# Nanobody side-chain swaps against a thioredoxin-like fold

The binder covers a patch formed by two loop regions and a short helix on the target, a thioredoxin-like fold domain-containing protein.

Target sequence: MTNIKILTMPGCAHCPEAKELAFKMKEEMPDLMVEVIDVSKHPEVAVQYQLMSAPGIVVNDKLEWAGGVPKENDLREKLKSY

Starting nanobody (VHH): QVQLQESGGGLVQAGGSLRLSCAASGSDFKFFMMGWYRQAPGKLRELVAAIIYSGRAGYADSVKGRFTISRDNAKNTVYLQMNSLKAEDTAVYYCNAIESEDDETYPYWGQGTQVTVSS

Modelled complex:
């Protein structure tokens, strides 16, 4: 089961784009589990994934991107590799 | 402009304790999260503890139960109480504060303070 977590913070300019991309991937992959976690309310999550900058994009418990949003194809290929 | 100043590092025997402090100075902002990172020679920087404005904290498994992070919001200061220190805790410890303003998330970093744990 493939899981994606979008780690957000208040005022994060790229976090809306990251969320939108994740939900677009869910439309393509209905079995994809998508979570959005505001780390300003969950510091344990920021520590768990070693998040340095928002947004954080976590795929199956590995932080794959931070501080920006990947190209759609790059995210799609990462998700399909599971 | 935000400035972070760490203090409290030093040499300590294994099993000992240290308390690190990080004072933030600058105008008119609230940090959503402050934290402590560490970096040992030849290793990647590791986030060991983070604390949010309400006082809720998170810890890396390697320090859980031994380290306690706390903050004084009136002083914009974060503390790291380090107990039961081990040789693997030897590193430069960096204070970090994360601010969000105008669609940007901006991390601020201190200069680092050395912690050395001798056997």
């Amino acid at each position: 089961m493939t899981n994606i977590k979008i780690l957000t913070m208040p005022g994060c300019a790229h976090c809306p784009e990251a969320k939108e991309l994740a939900f677009k991937m869910k439309e393509e992959m209905p079995d994809l589990m998508v979570e959005v976690i505001d780390v300003s309310k969950h510091p344990e999550v920021a520590v768990q994934y070693q998040l340095m900058s928002a947004p954080g994009i976590v795929v199956n418990d590995k932080l794959e991107w931070a501080g920006g949003v990947p190209k759609e194809n790059d995210l799609r290929e990462k998700l399909k590799s599971y | 402009q935000v400035q972070l100043q760490e203090s409290g590092g030093g040499l300590v025997q294994a099993g000992g304790s240290l308390r690190l402090s990080c004072a933030a100075s600058g105008s008119d902002f609230k940090f959503f999260m402050m934290g402590w990172y560490r970096q040992a020679p030849g290793k990647l920087r590791e986030l060991v503890a983070a604390i949010i404005y309400s006082g809720r904290a998170g810890y890396a498994d390697s320090v859980k139960g031994r380290f306690t992070i706390s903050r004084d919001n009136a002083k914009n200061t974060v503390y790291l109480q380090m107990n039961s220190l081990k040789a693997e805790d030897t590193a430069v410890y960096y204070c970090n504060a994360i601010e969000s303003e105008d669609d940007e998330t901006y991390p601020y970093w201190g200069q680092g303070t050395q912690v050395t744990v001798s056997s």

All structures and binding effects described here are computed, not measured. Residues are numbered sequentially along each chain, without an antibody numbering scheme. Each mutant is built on and compared with the baseline, the best design up to that point.

## M33E and I52Y

Compared with the baseline, the binder carrying M33E and I52Y shows a predicted loss of affinity. Originally, M33 in CDR1 rests on target P43 and A46, and I52 in CDR2 on target S40, K41 and P43. A charge and a bulky ring may both suit this close packing poorly, but the mutant has no reliable pose to confirm either explanation.

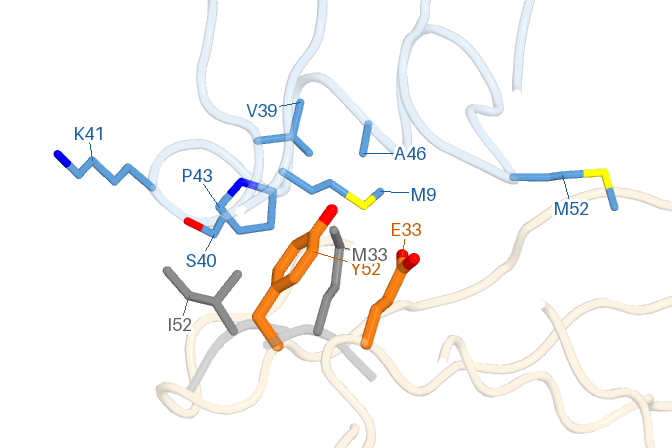
I52Y and M33E near target S40, K41, P43 and A46, with old side chains gray, new ones orange and target residues blue. These views use one predicted model apiece and draw its polar contacts as dashes; the text follows the consensus of the predictions, so the two can differ.

## G58Q and Y59F

Provided G58Q and Y59F are present, the binder's hold is predicted to loosen. In CDR2, G58 grazes target P43, E44 and V47, and Y59 grazes V47. Glutamine may crowd the helix, while phenylalanine removes a hydroxyl. The mutant's placement is too uncertain to distinguish these effects.

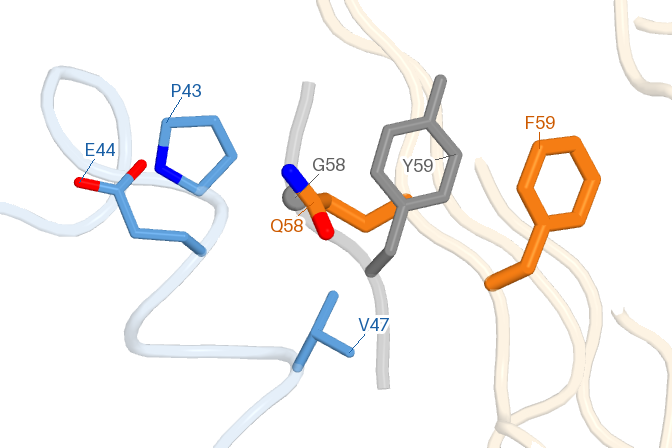
G58Q and Y59F beside target P43, E44 and V47.

## I52R and S100D

For the I52R and S100D mutant, we expect weaker binding than the baseline's. Arginine puts a positive charge where I52 packs against target K41 and its neighbors. In CDR3, aspartate replaces a hydroxyl that hydrogen-bonds to the backbone of target P10, and it cannot normally donate such a bond. Either could matter, but no dependable pose emerges.

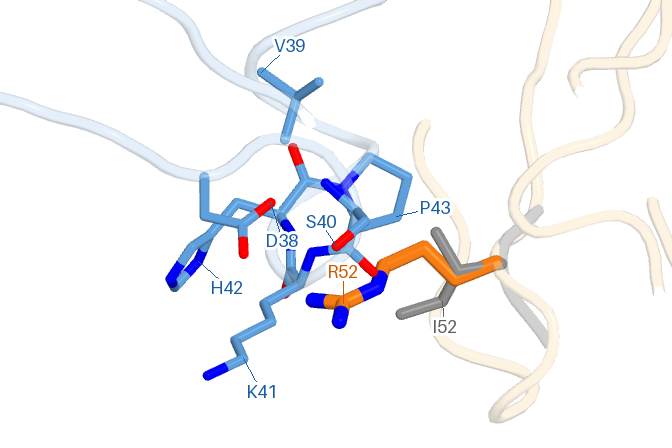
I52R, laid onto the earlier design's pose, near target S40, K41 and P43.

## F32I and T105L

Once F32I and T105L are in the sequence, predicted affinity is much higher. In CDR1, F32 lies against target P10 and S40, whereas I32 meets M9 and S40. In CDR3, T105 only brushes target M9 and A54, but L105 packs against M9, G11 and C12.

Both new side chains thus reach target M9. Better nonpolar burial there plausibly outweighs the loss of a backbone hydrogen bond between binder D103 and target A13. Neither swap can be credited alone, and both enter the baseline.

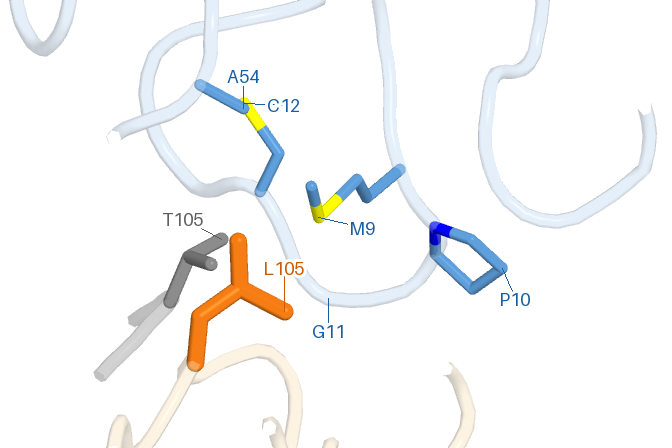
T105L beside target M9, G11, C12 and A54.

## A50K and G58A

Relative to the baseline, the binder with A50K and G58A shows a large loss of predicted affinity. Both small CDR2 residues sit at the edge of contact with target P43 and V47. A long, charged lysine may be hard to accommodate there, and even an added methyl could crowd the helix. Without a trustworthy pose, both remain conjectures.

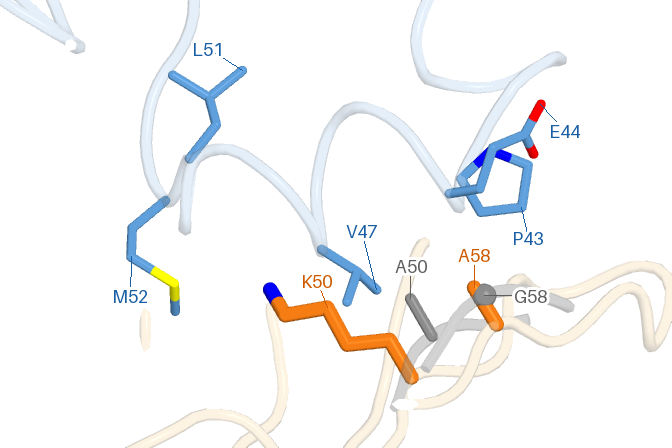
A50K and G58A near target P43, E44 and V47.

## A57L

With A57L present, the modelled hold on the target loosens. This CDR2 alanine skims target P43, and leucine merely skims P43 and E44. Meanwhile, binder I32 loses its packing on target S40, and binder M33 on target A46. The extra bulk seems to shift the interface while burying little new surface.

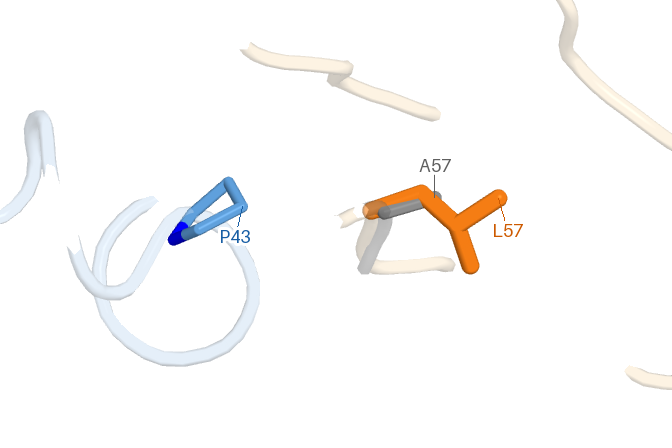
A57L next to target P43.

## R56Y and D103T

We expect the R56Y and D103T mutant to bind far more weakly than the baseline. In the current baseline, R56 of CDR2 hydrogen-bonds to target H42, packs on P43 and forms a salt bridge with E44. Tyrosine packs against P43 and E44 and hydrogen-bonds to E44, but cannot pair charges with it.

Position 103 in CDR3 stays marginal to the target's G11–A13 stretch with either side chain. Binder I32 and M33 again lose target S40 and A46, respectively.

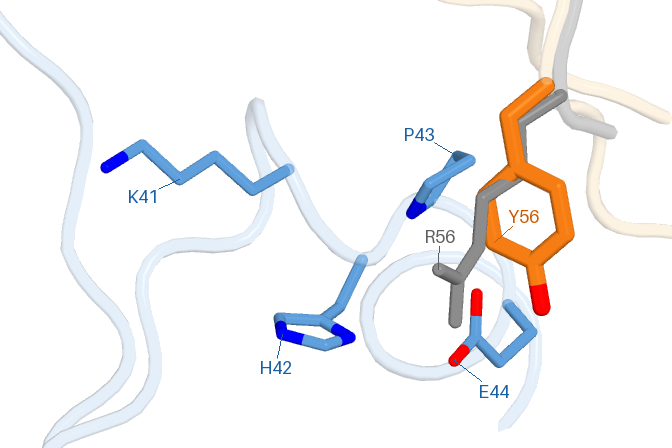
R56Y among target K41, H42, P43 and E44.

## G58S and Y59K

Once G58S and Y59K are introduced, predicted affinity is lower. S58 packs on target P43 and E44, which glycine only grazes, and K59 remains as peripheral to target V47 as tyrosine is. Binder Y37 and R56 gain hydrogen bonds to the backbones of target L51 and K41, respectively, and binder L47 gains packing on target A46. These added contacts do not explain the decline.

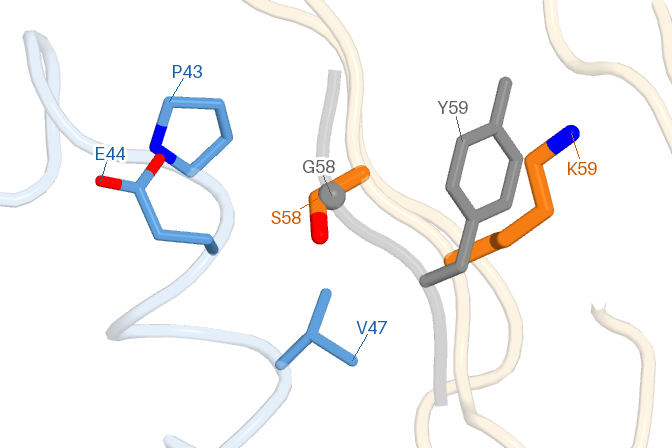
G58S and Y59K alongside target P43, E44 and V47.

## A57Y and L105T

Against the baseline, the binder carrying A57Y and L105T shows a steep drop in computed affinity. Y57, like leucine before it, makes only glancing contact with target P43 and E44. Restoring T105 keeps packing on target G11 but gives up M9 and C12, and binder R56 gains a bond to the backbone of target K41. The result fits a need for nonpolar reach at 105, although enlarging 57 may also contribute.

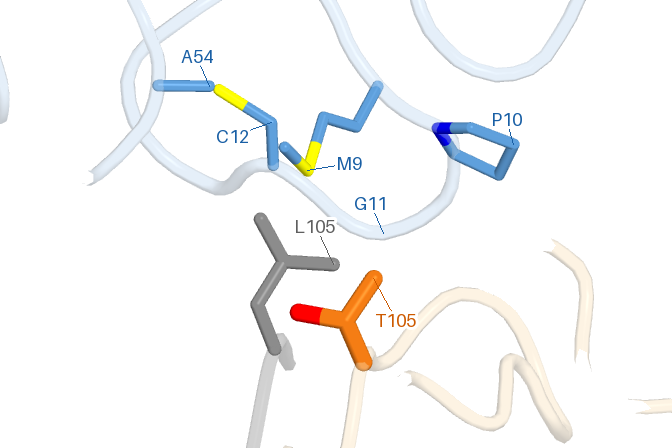
L105T beside target M9, G11 and C12.

## R56Y and G58S

Provided R56Y and G58S are both present, the hold is predicted to loosen sharply. The pair removes the charge partner of target E44 and adds a side chain next to the same helix. The new contacts are unknown because the mutant does not settle into a credible pose.

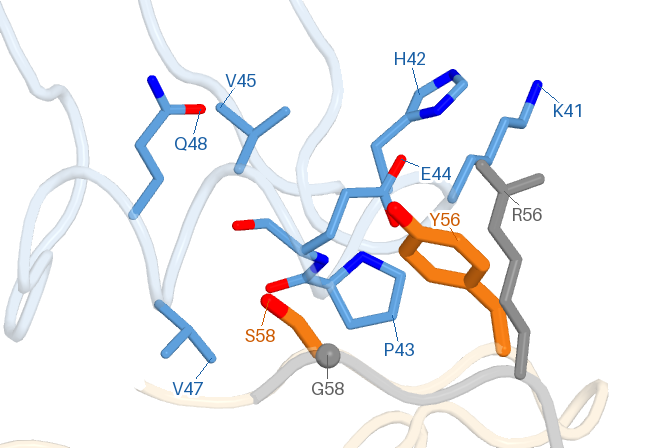
R56Y and G58S, laid onto the earlier design's pose, near target H42, P43, E44 and V47.

## R56Y

For R56Y alone, we expect weaker binding than the baseline's. The ring packs on target P43 and E44, but the H42 hydrogen bond and E44 salt bridge disappear. Aromatic packing apparently cannot replace arginine's polar interactions. Both earlier R56Y pairs fare worse still, suggesting that D103T and G58S add to the cost in that setting.

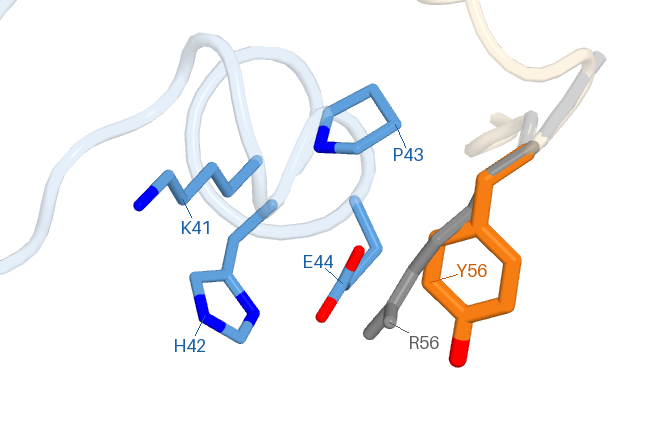
R56Y with target H42, P43 and E44.

## F29E and E104R

With F29E and E104R in the sequence, predicted affinity is higher. Position 29 in CDR1 has no persistent target contact before or after. In CDR3, R104 keeps the backbone-to-backbone hydrogen bond that E104 makes with target G11, a bond that needs no particular side chain. Binder I32 and M33 lose target S40 and A46, so the contacts do not account for the gain. Both swaps are carried forward, their separate effects unresolved.

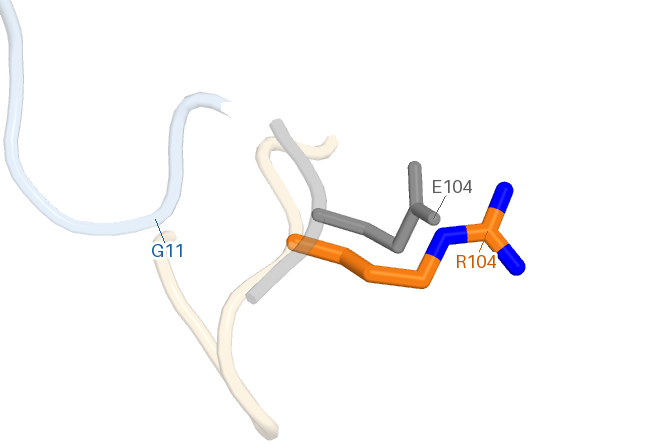
E104R next to target G11.

## P107Y

Compared with the baseline, the binder carrying P107Y shows a predicted gain in affinity. This CDR3 proline has no lasting contact with the target, whereas tyrosine packs on target S53 and hydrogen-bonds to the backbone of A54. Binder M33 also regains target A46. A long ring with a polar tip appears well suited to reaching this loop's backbone, and P107Y joins the baseline.

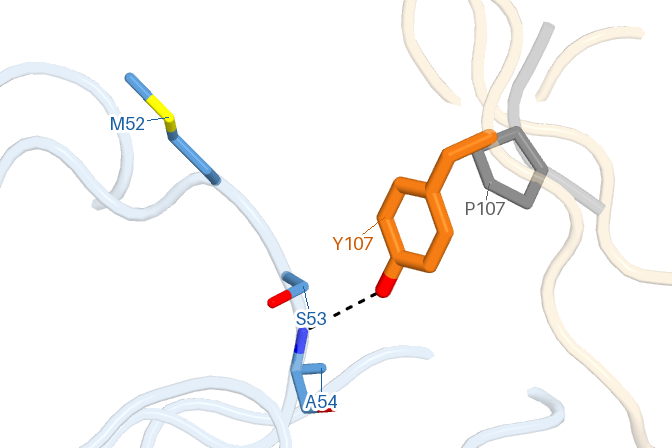
P107Y near target M52, S53 and A54.

## S100A

With S100A present, the modelled hold stays about the same. Alanine gives up the hydrogen bond to the backbone of target P10 and only brushes that residue. The bond may be worth little more than the one serine could make with water. The baseline retains S100.

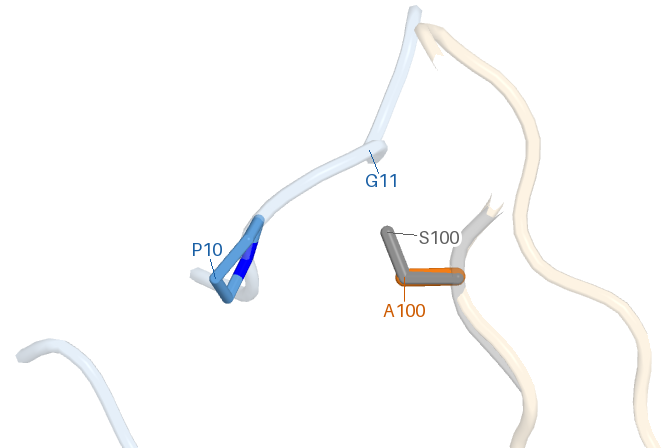
S100A beside target P10 and G11.

## G58Y and L105A

For the G58Y and L105A mutant, we expect much weaker binding than the baseline's. Tyrosine places a large ring where glycine lies close to the target helix, and alanine removes most of the side chain that covers target M9, G11 and C12. Crowding and lost packing are both plausible, though no reliable pose is available to check them.

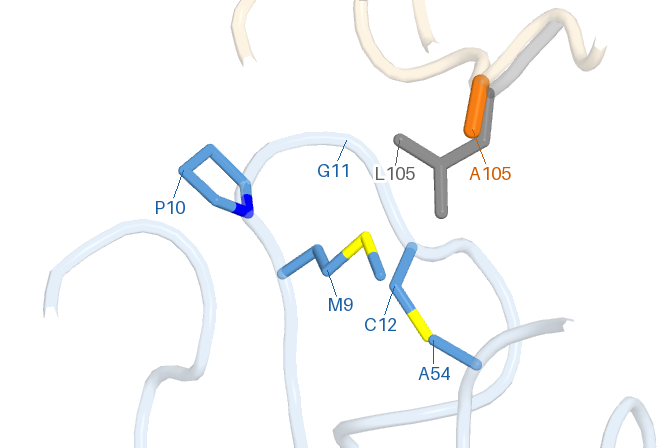
L105A, laid onto the earlier design's pose, near target M9, G11 and C12.

## Y107F

Once Y107F is in the sequence, predicted affinity is lower. Removing just the hydroxyl abolishes the bond to the backbone of target A54, and the ring now only grazes target M52 and S53. Binder I32 also loses its packing on target M9. The hydroxyl therefore seems to anchor the ring as well as supply a hydrogen bond.

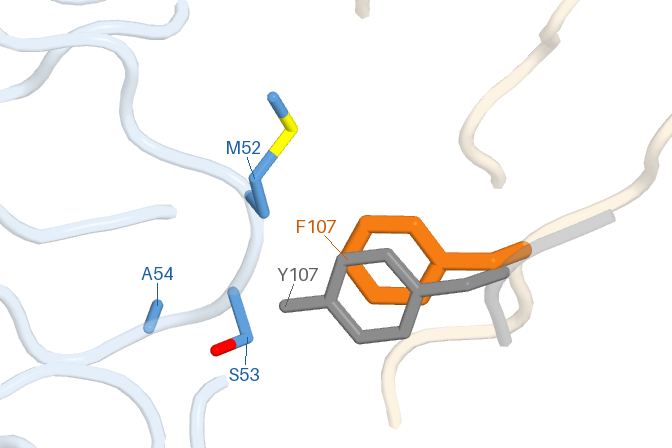
Y107F near target M52, S53 and A54.

## I52T and Y107D

Relative to the baseline, the binder with I52T and Y107D shows a large loss of computed affinity. The smaller T52 keeps target P43 but loses S40 and K41, and D107 makes no sustained contact, probably being too short to reach the loop. Binder M33 loses target A46, while binder R56 gains a bond to the backbone of target K41. Two packing sites erode together, so the cost cannot be apportioned.

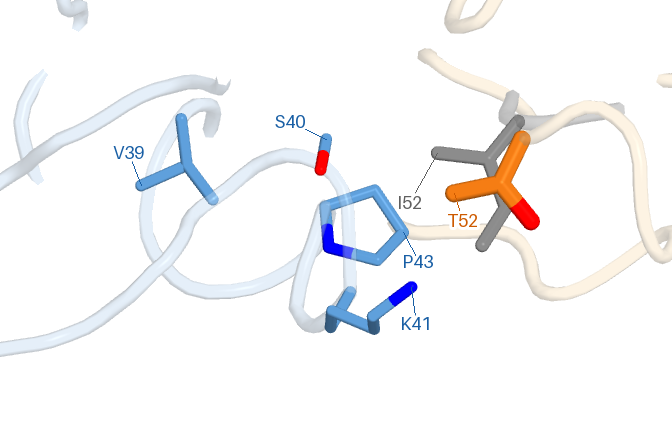
I52T beside target S40, K41 and P43.

## The resulting design

The best design carries F29E, F32I, E104R, T105L and P107Y. It has a confidently modelled interface and is predicted to bind much more strongly than the starting nanobody.

Final sequence: QVQLQESGGGLVQAGGSLRLSCAASGSDEKFIMMGWYRQAPGKLRELVAAIIYSGRAGYADSVKGRFTISRDNAKNTVYLQMNSLKAEDTAVYYCNAIESEDDRLYYYWGQGTQVTVSS

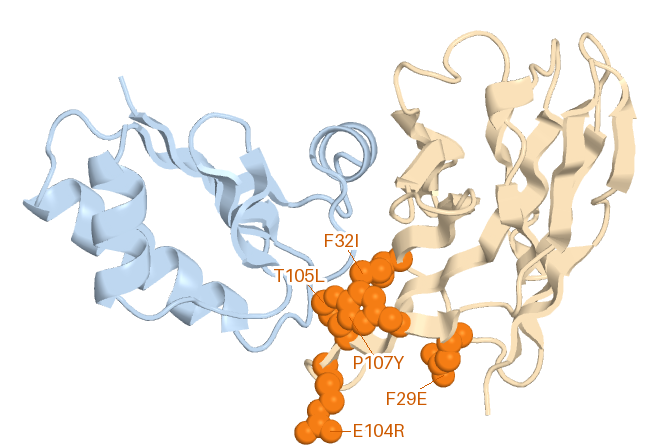
The final complex, with the target pale blue, the binder pale orange and side chains that differ from the start as orange spheres.

## What the target wants from a binder

Around target M9–C12, the predictions favor aliphatic packing, supplied by binder I32, I98 and L105. The backbone at binder 104 bonds to target G11, while the hydroxyl of binder S100 appears dispensable. At target S53 and A54, they favor tyrosine at binder 107, with its hydroxyl intact.

Along target V39–V47, the favored arrangement is nonpolar M33 and I52 from the binder, with R56 pairing with target E44. The binder's framework completes the surface: Y37 rests on target M52, and L47 meets target V47 and the backbone of Q50. These framework positions are untested.

The predictions argue against shortening binder 105, replacing the charge at 56 with a ring, or enlarging the small CDR2 residues at 50, 57 and 58. The evidence for 33, 50, 52, 58 and 105 comes only from paired swaps and is correspondingly less certain.